User: What is the target?

Advisor: An IDEAL domain-containing protein from Bacillaceae, possibly just one domain of it. The binder is a nanobody, and the site spans a helix, neighbouring strands and their loops. All structures and binding effects here come from computation, not measurement.

User: Here is the target: MNISGVIRGYMSKNMGVEEFIVHVATLMEKQLKEWDENYEVYVMKLTDYEFIVKNNDTYYGVDISADEIAELQNKNPFALDKKLWIELEHQGLNILRGYGDYLDKVF

And the starting nanobody, numbered sequentially along its chain: QVQLQESGGGLVQPGGSLRLSCAASGFTFSIGLMRWYRQAPGEEREFVAFIDLSTGITNYADSVKGRFTISRDNGKNTLYLQMNSLKPEDTAVYFCVAIQKGEPDSWGQGTQVTVSS

This is the structural model for those sequences.
Amino acid sequence: MNISGVIRGYMSKNMGVEEFIVHVATLMEKQLKEWDENYEVYVMKLTDYEFIVKNNDTYYGVDISADEIAELQNKNPFALDKKLWIELEHQGLNILRGYGDYLDKVF
Amino acid sequence: QVQLQESGGGLVQPGGSLRLSCAASGFTFSIGLMRWYRQAPGEEREFVAFIDLSTGITNYADSVKGRFTISRDNGKNTLYLQMNSLKPEDTAVYFCVAIQKGEPDSWGQGTQVTVSS
Repeated sequence: MNISGVIRGYMSKNMGVEEFIVHVATLMEKQLKEWDENYEVYVMKLTDYEFIVKNNDTYYGVDISADEIAELQNKNPFALDKKLWIELEHQGLNILRGYGDYLDKVF
Repeated sequence: QVQLQESGGGLVQPGGSLRLSCAASGFTFSIGLMRWYRQAPGEEREFVAFIDLSTGITNYADSVKGRFTISRDNGKNTLYLQMNSLKPEDTAVYFCVAIQKGEPDSWGQGTQVTVSS
């Protein structure tokens, strides 16, 4: 997947926390679906946010607070994406390269 | 817009059973994920049970494994929680929640379960 860093920079500056993690989830789902169409991403809000990735019968989950989302959102436009991808990889999600420039901008 | 309504709560003795229902409307079976949570007075909401509507996969909190069973009736768009061997510590308001892509989470109003001798 390809992404505009300029557009992402605008969105990270102008979205609230919930809007931003939902936006990031939508883009991460698009990248995941380029690897396997069965990937789905969900975001649930309770006390913290839960970022849920499923692929058929496999589930990955990352818990993250509103405060940490805001911190990463202000750090740089792709800091939240990087945190989420690293946590998913630690849980065994395989990250593939060569599918456009999105992950090059994240990592 | 998804609407959820829980029912089936009540007062029960320790060791008893209850079946909670969560009637869903305003969505198709493409919502994907549903859960039960519970909340005792003065405490945070606690995860109880999970079902993936597309795969039928379930998961449970350790405190309820072997006693509670989540299930569904696809024809009636209804989620169930069968609660057996109830304990005083199961006393709480029970909520169902639907988790959908690109939508806010949908929560029911809750149903009270009281386990007391």

Does Lys101→Arg with Gly102→Leu make it a better or a worse binder?

Advisor: A better one, by prediction, so this mutant becomes the current lead. In the binder's CDR3, Arg101 keeps lysine's salt bridge to target Glu29 and its packing on Glu40 and Tyr42. Glycine made no lasting contact, whereas Leu102 lies against target Ala25, Thr26, Glu29 and Val41. That added packing may explain the gain, though neither change is tested alone.

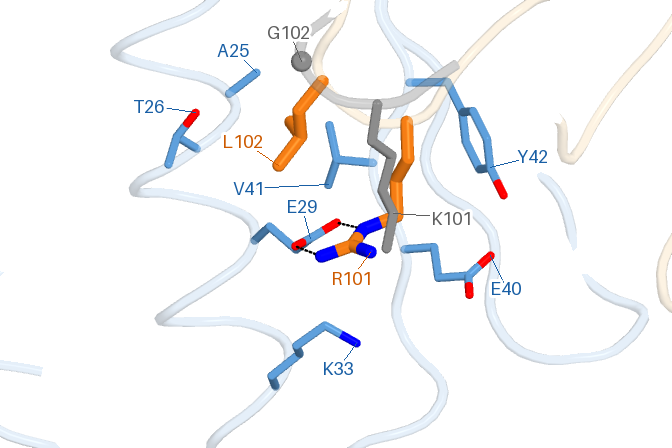
Lys101→Arg and Gly102→Leu near target Ala25, Thr26, Glu29 and Tyr42, with old side chains gray, new ones orange and target residues blue. Only one of the repeated predictions is pictured each time, with dashes for its possible hydrogen bonds; only those that persist from model to model count as bonds in the text.

User: Any binding benefit from Pro104→Leu?

Advisor: Yes, a predicted benefit, and it carries forward. This CDR3 proline only grazed target Glu18. Leucine reaches Glu18, Val22 and Val43, probably burying more nonpolar surface.

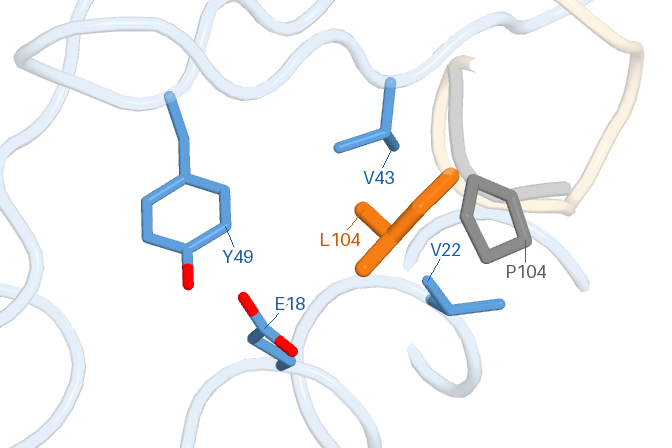
Pro104→Leu with target Glu18, Val22 and Val43.

User: Is Ile57→Val affinity-enhancing, affinity-reducing or neutral?

Advisor: Neutral in the prediction, so the current lead stays. In CDR2, isoleucine rests on target Asp57, while the shorter valine just brushes Asp57 and Tyr59. The extra carbon seems to matter little.

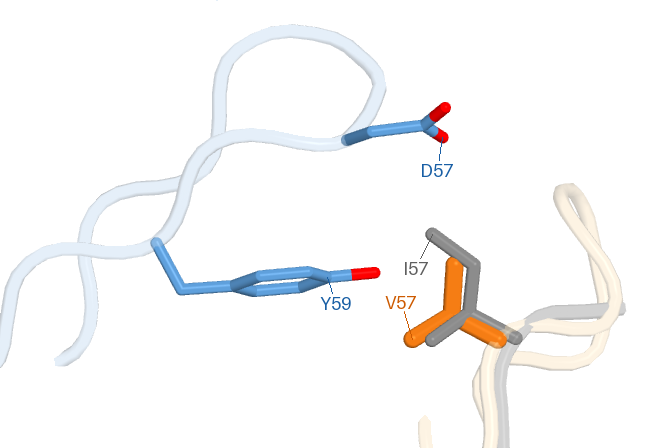
Ile57→Val with target Asp57 and Tyr59.

User: What's the binding verdict on Asp52→Leu with Leu102→Lys?

Advisor: Unfavorable: much weaker predicted binding. Asp52 in CDR2 forms a salt bridge with target Lys54 and hydrogen-bonds to Tyr59, and leucine can do neither. Lys102 puts a charge where leucine packed against the target helix. Either could hurt, but the mutant has no reliable pose to inspect.

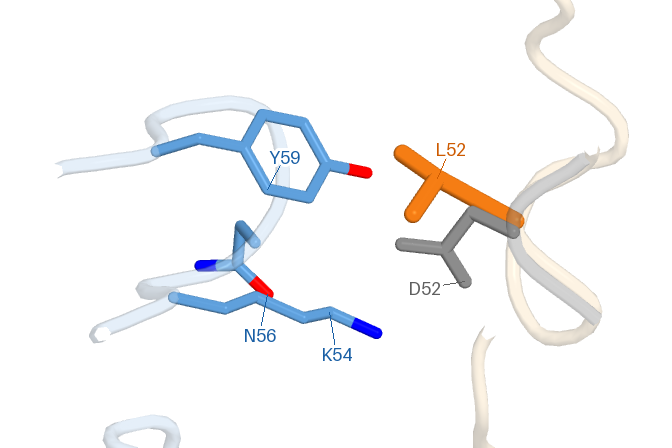
Asp52→Leu, overlaid on the earlier design's pose, with target Lys54 and Tyr59.

User: With Gln100→Leu and Asp105→Pro, does it bind more tightly than the current lead?

Advisor: Yes, far more tightly in the model, and both CDR3 changes are kept. Position 100 hardly meets the target with either side chain. Asp105 packed on target Met44 and hydrogen-bonded to the Lys45 backbone; proline gives up that bond and packs on both residues. It may also stiffen the loop, but the credit can't be divided between the changes.

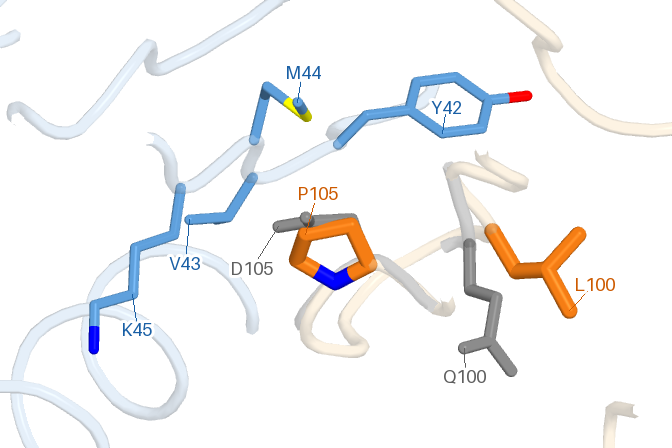
Gln100→Leu and Asp105→Pro along target Tyr42 to Lys45.

User: What does Leu33→Phe do to the strength of the complex?

Advisor: It is predicted to weaken it. Leu33 in CDR1 sits against target Tyr42 and Ile52. Phenylalanine keeps these and also reaches Lys54 and Tyr59, so the ring may be crowding the residues that binder Asp52 engages.

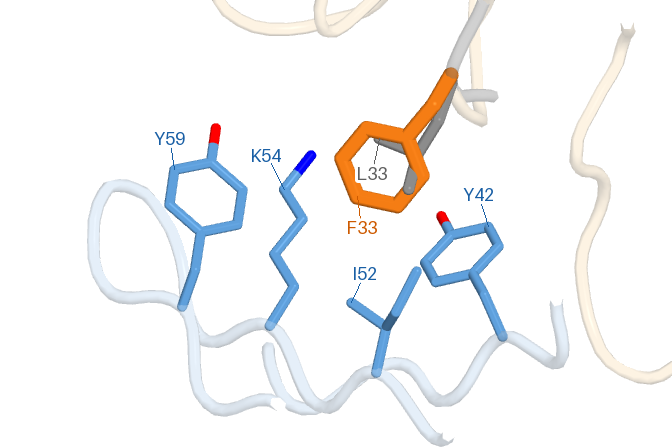
Leu33→Phe with target Tyr42, Ile52, Lys54 and Tyr59.

User: Is the binder better or worse with Phe50→Ser and Leu104→Met?

Advisor: Neither; predicted binding stays comparable, and the current lead stands. Serine loses the CDR2 phenylalanine's packing on target Tyr59. Met104 keeps target Glu18 and trades Val22 for Val43, Lys45 and Tyr49. Both changes may be harmless, or they may cancel out.

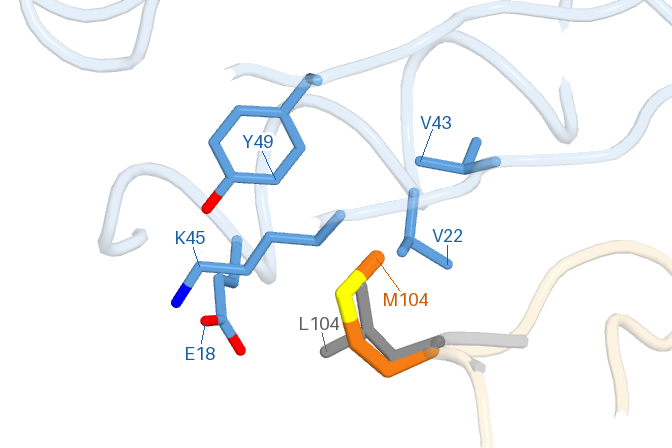
Leu104→Met with target Glu18, Val22, Val43, Lys45 and Tyr49.

User: Does binding gain anything from Leu33→Tyr?

Advisor: No, it's a large predicted liability. Tyrosine keeps target Tyr42 but swaps Ile52 for Tyr59, and binder Asp52 stops packing on Tyr59. Together with the phenylalanine result, this suggests too little room for a ring.

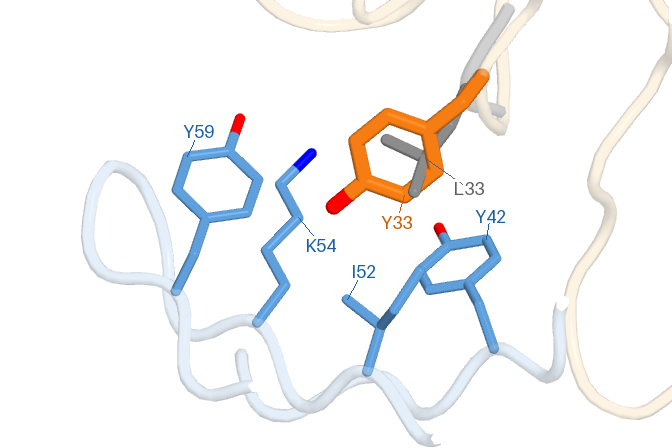
Leu33→Tyr with target Tyr42, Ile52 and Tyr59.

User: How would you classify Pro105→Met?

Advisor: Strongly affinity-reducing, as computed. Proline's packing on target Met44 and Lys45 dwindles to a light touch on Lys45, and binder Arg45 in the framework loses target Leu46. Hydrophobicity alone seems insufficient, so proline's compact shape or rigidity may be what counts.

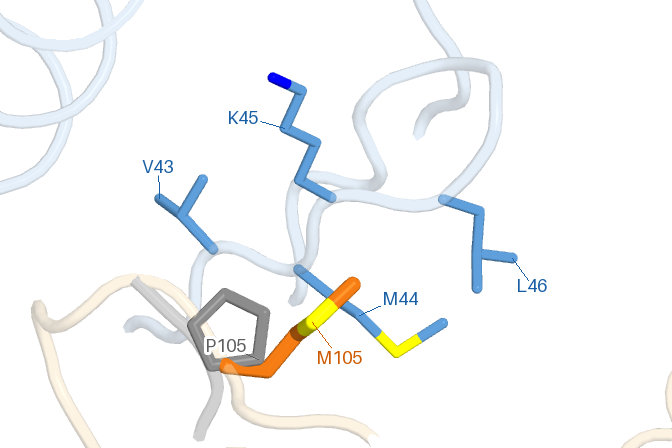
Pro105→Met with target Met44, Lys45 and Leu46.

User: And the verdict on Gly32→Tyr with Pro105→Asn?

Advisor: Unfavorable: weaker modelled binding. Position 32 in CDR1 only skims target Tyr42, before and after. Asparagine keeps the packing on target Met44 and Lys45 and regains the hydrogen bond to the Lys45 backbone. The contacts don't explain the loss, though replacing glycine or proline could alter a loop's shape.

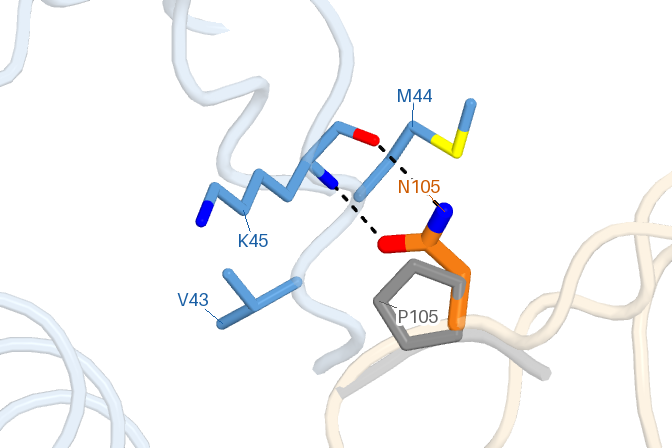
Pro105→Asn with target Met44 and Lys45.

User: Does the Asp52→Gln mutant bind more tightly than the current lead?

Advisor: No, much less tightly by prediction. Glutamine touches target Lys54 but lacks aspartate's salt bridge to it and hydrogen bond to Tyr59. Binder Arg35 gains a hydrogen bond to Tyr59, which apparently doesn't compensate.

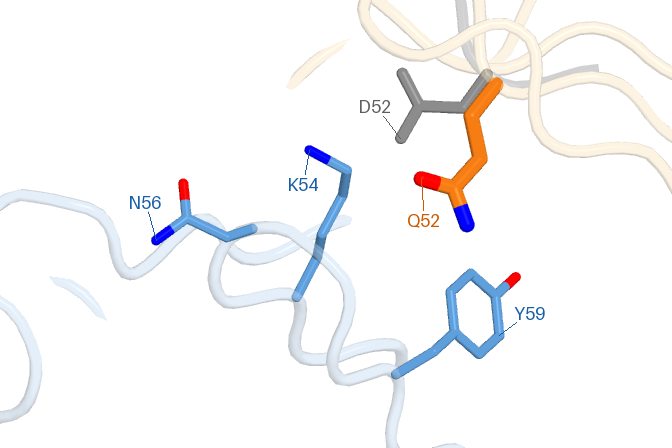
Asp52→Gln with target Lys54 and Tyr59.

User: How do Asp52→Asn and Leu100→Val affect the complex?

Advisor: They weaken it greatly in the model. Asparagine keeps the hydrogen bond to target Tyr59 but loses the salt bridge, and binder Ser54 also lets go of target Lys54. Position 100 remains marginal to the interface. The missing charge is the likelier cause, although valine could affect the loop.

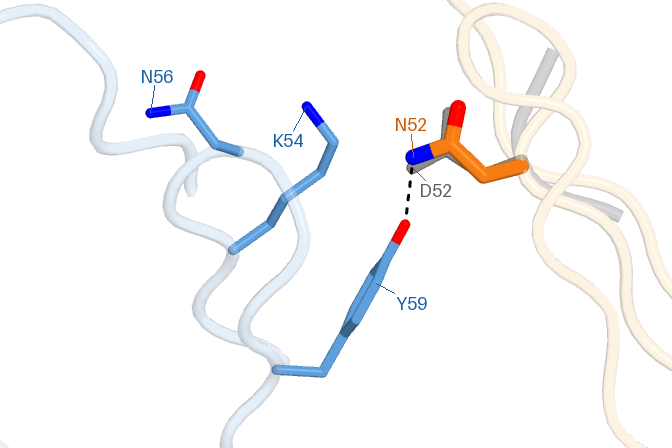
Asp52→Asn with target Lys54 and Tyr59.

User: Would Arg35→Tyr with Thr55→Leu make a better or a worse binder?

Advisor: A worse one, as predicted. In CDR1, tyrosine packs on target Met44 in place of arginine's salt bridge to Glu50. In CDR2, leucine exchanges threonine's hydrogen bond to target Tyr59 for packing on Lys54, Asn56 and Asp57. The new packing seems not to repay the lost polar pairings.

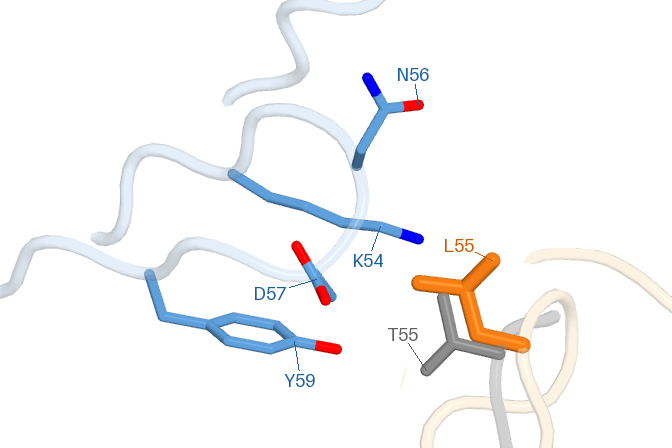
Thr55→Leu with target Lys54, Asn56, Asp57 and Tyr59.

User: Any benefit from Ile57→Asn with Ile99→Phe?

Advisor: None; the computed penalty is large. Asn57 replaces packing on target Asp57 and Tyr59 with hydrogen bonds. Phe99 in CDR3 keeps target Tyr42 and Met44 and adds Ile52, but binder Leu102 loses its backbone hydrogen bond to target Val41. The ring may displace CDR3, though asparagine could share the blame.

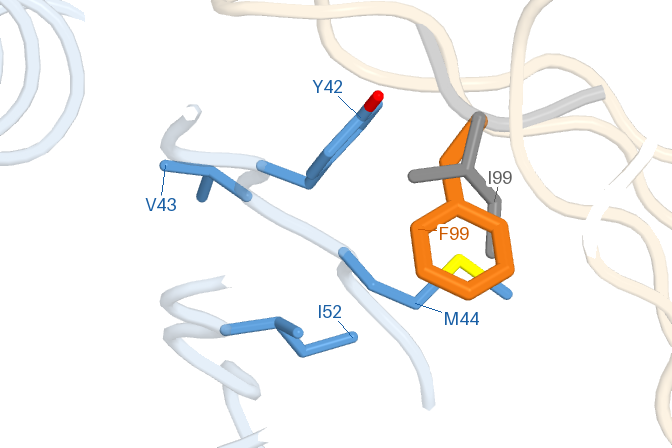
Ile99→Phe with target Tyr42, Met44 and Ile52.

User: Do Asp52→Tyr and Ser54→Gln enhance affinity, reduce it or leave it alone?

Advisor: They sharply reduce predicted affinity. Tyr52 packs on target Tyr59 without aspartate's salt bridge or hydrogen bond, and Gln54 loses serine's hydrogen bond to target Lys54. Binder Phe50 and Ile57 also come off Tyr59, suggesting that the bulkier pair unsettles CDR2.

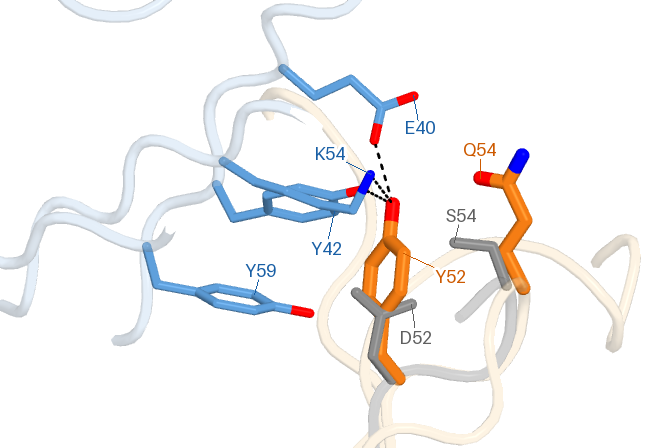
Asp52→Tyr and Ser54→Gln with target Glu40, Lys54 and Tyr59.

User: What's the verdict on Arg35→Val?

Advisor: Unfavorable: far weaker binding is expected. Short, uncharged valine cannot replace arginine's salt bridge to target Glu50. That is a plausible cause, but the model can't place this mutant with confidence.

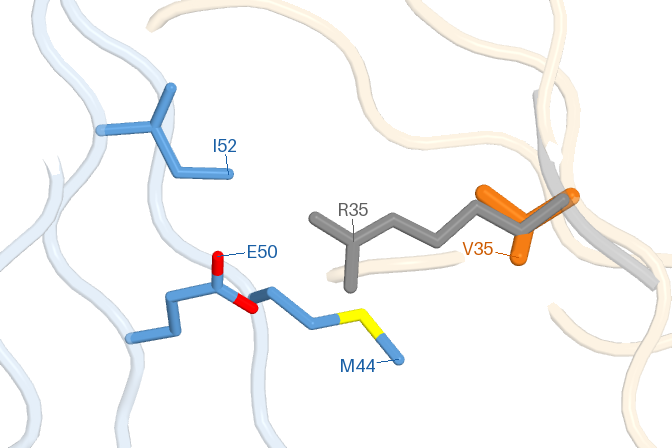
Arg35→Val, overlaid on the earlier design's pose, with target Met44, Glu50 and Ile52.

User: Do Ile99→Leu and Leu104→Thr give tighter binding than the current lead?

Advisor: No, looser in the prediction. Leu99 keeps target Met44 but loses Tyr42. The smaller, polar Thr104 hydrogen-bonds to target Glu18 but no longer reaches Val22. Either loss of packing could be responsible.

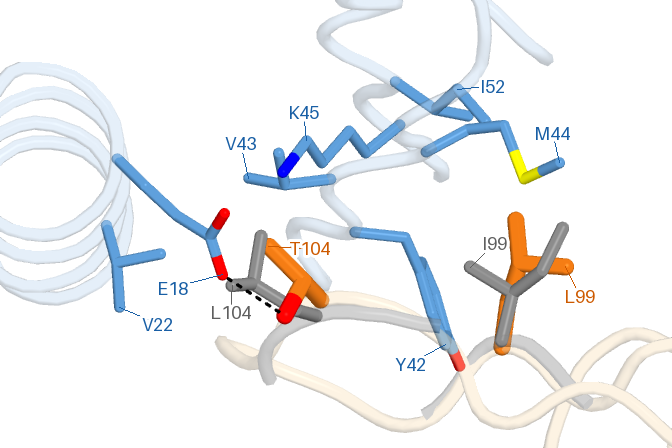
Ile99→Leu and Leu104→Thr with target Glu18, Val22, Tyr42 and Met44.

User: What does Ile99→Leu alone do to the strength of the complex?

Advisor: Nothing notable is predicted, so the current lead stays. Here leucine covers target Tyr42 and Met44 as isoleucine does. That points to Thr104 as the likely problem in the paired mutant.

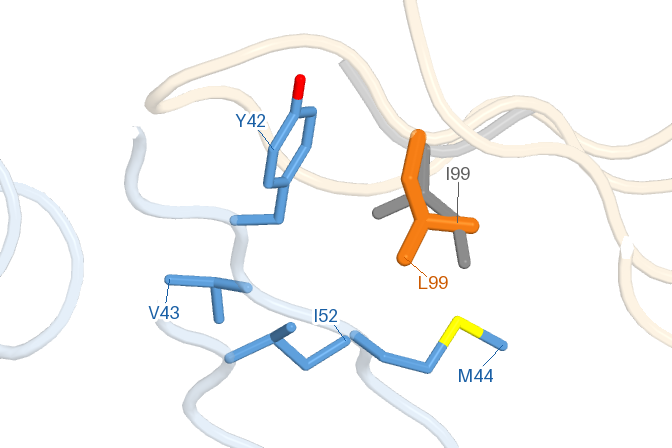
Ile99→Leu with target Tyr42 and Met44.

User: Which design is best overall?

Advisor: The one with Gln100→Leu, Lys101→Arg, Gly102→Leu, Pro104→Leu and Asp105→Pro, all in CDR3. It has a confidently modelled interface and is predicted to bind far better than the start.

Its sequence is: QVQLQESGGGLVQPGGSLRLSCAASGFTFSIGLMRWYRQAPGEEREFVAFIDLSTGITNYADSVKGRFTISRDNGKNTLYLQMNSLKPEDTAVYFCVAILRLELPSWGQGTQVTVSS

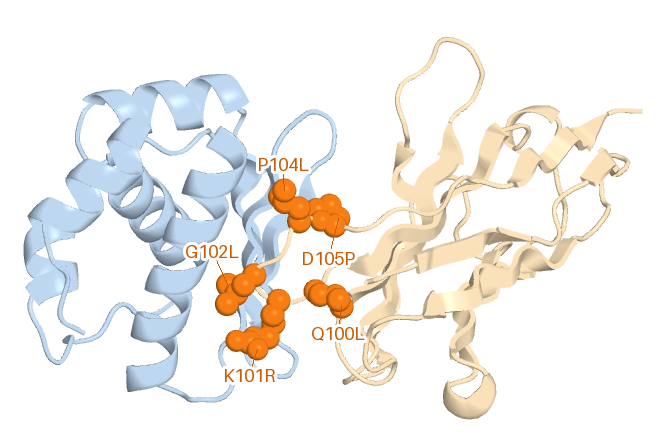
The whole final complex, with the target pale blue, the binder pale orange and side chains that differ from the start as orange spheres.

User: What does this target want from a binder?

Advisor: The predictions favor nonpolar CDR3 packing combined with matched charges. On the binder, that means leucine at 102 and a sizeable nonpolar residue at 104 against the target helix, proline at 105 against target Met44 and Lys45, and aliphatic side chains at 33 and 99 against target Tyr42. Framework Tyr37 and Trp107 cover target Met44 and Leu46, though neither is varied.

The favored charge pairs are binder Asp52 with target Lys54, binder Arg35 with target Glu50, and binder Arg101 with target Glu29. Binder Ser54 and Thr55 add hydrogen bonds to target Lys54 and Tyr59.

The predictions argue against removing the charge at 35 or 52, putting a ring at 33 or replacing Pro105, and less certainly against a ring at 99 or a small polar residue at 104. Valine at 57 and leucine at 99 appear tolerated.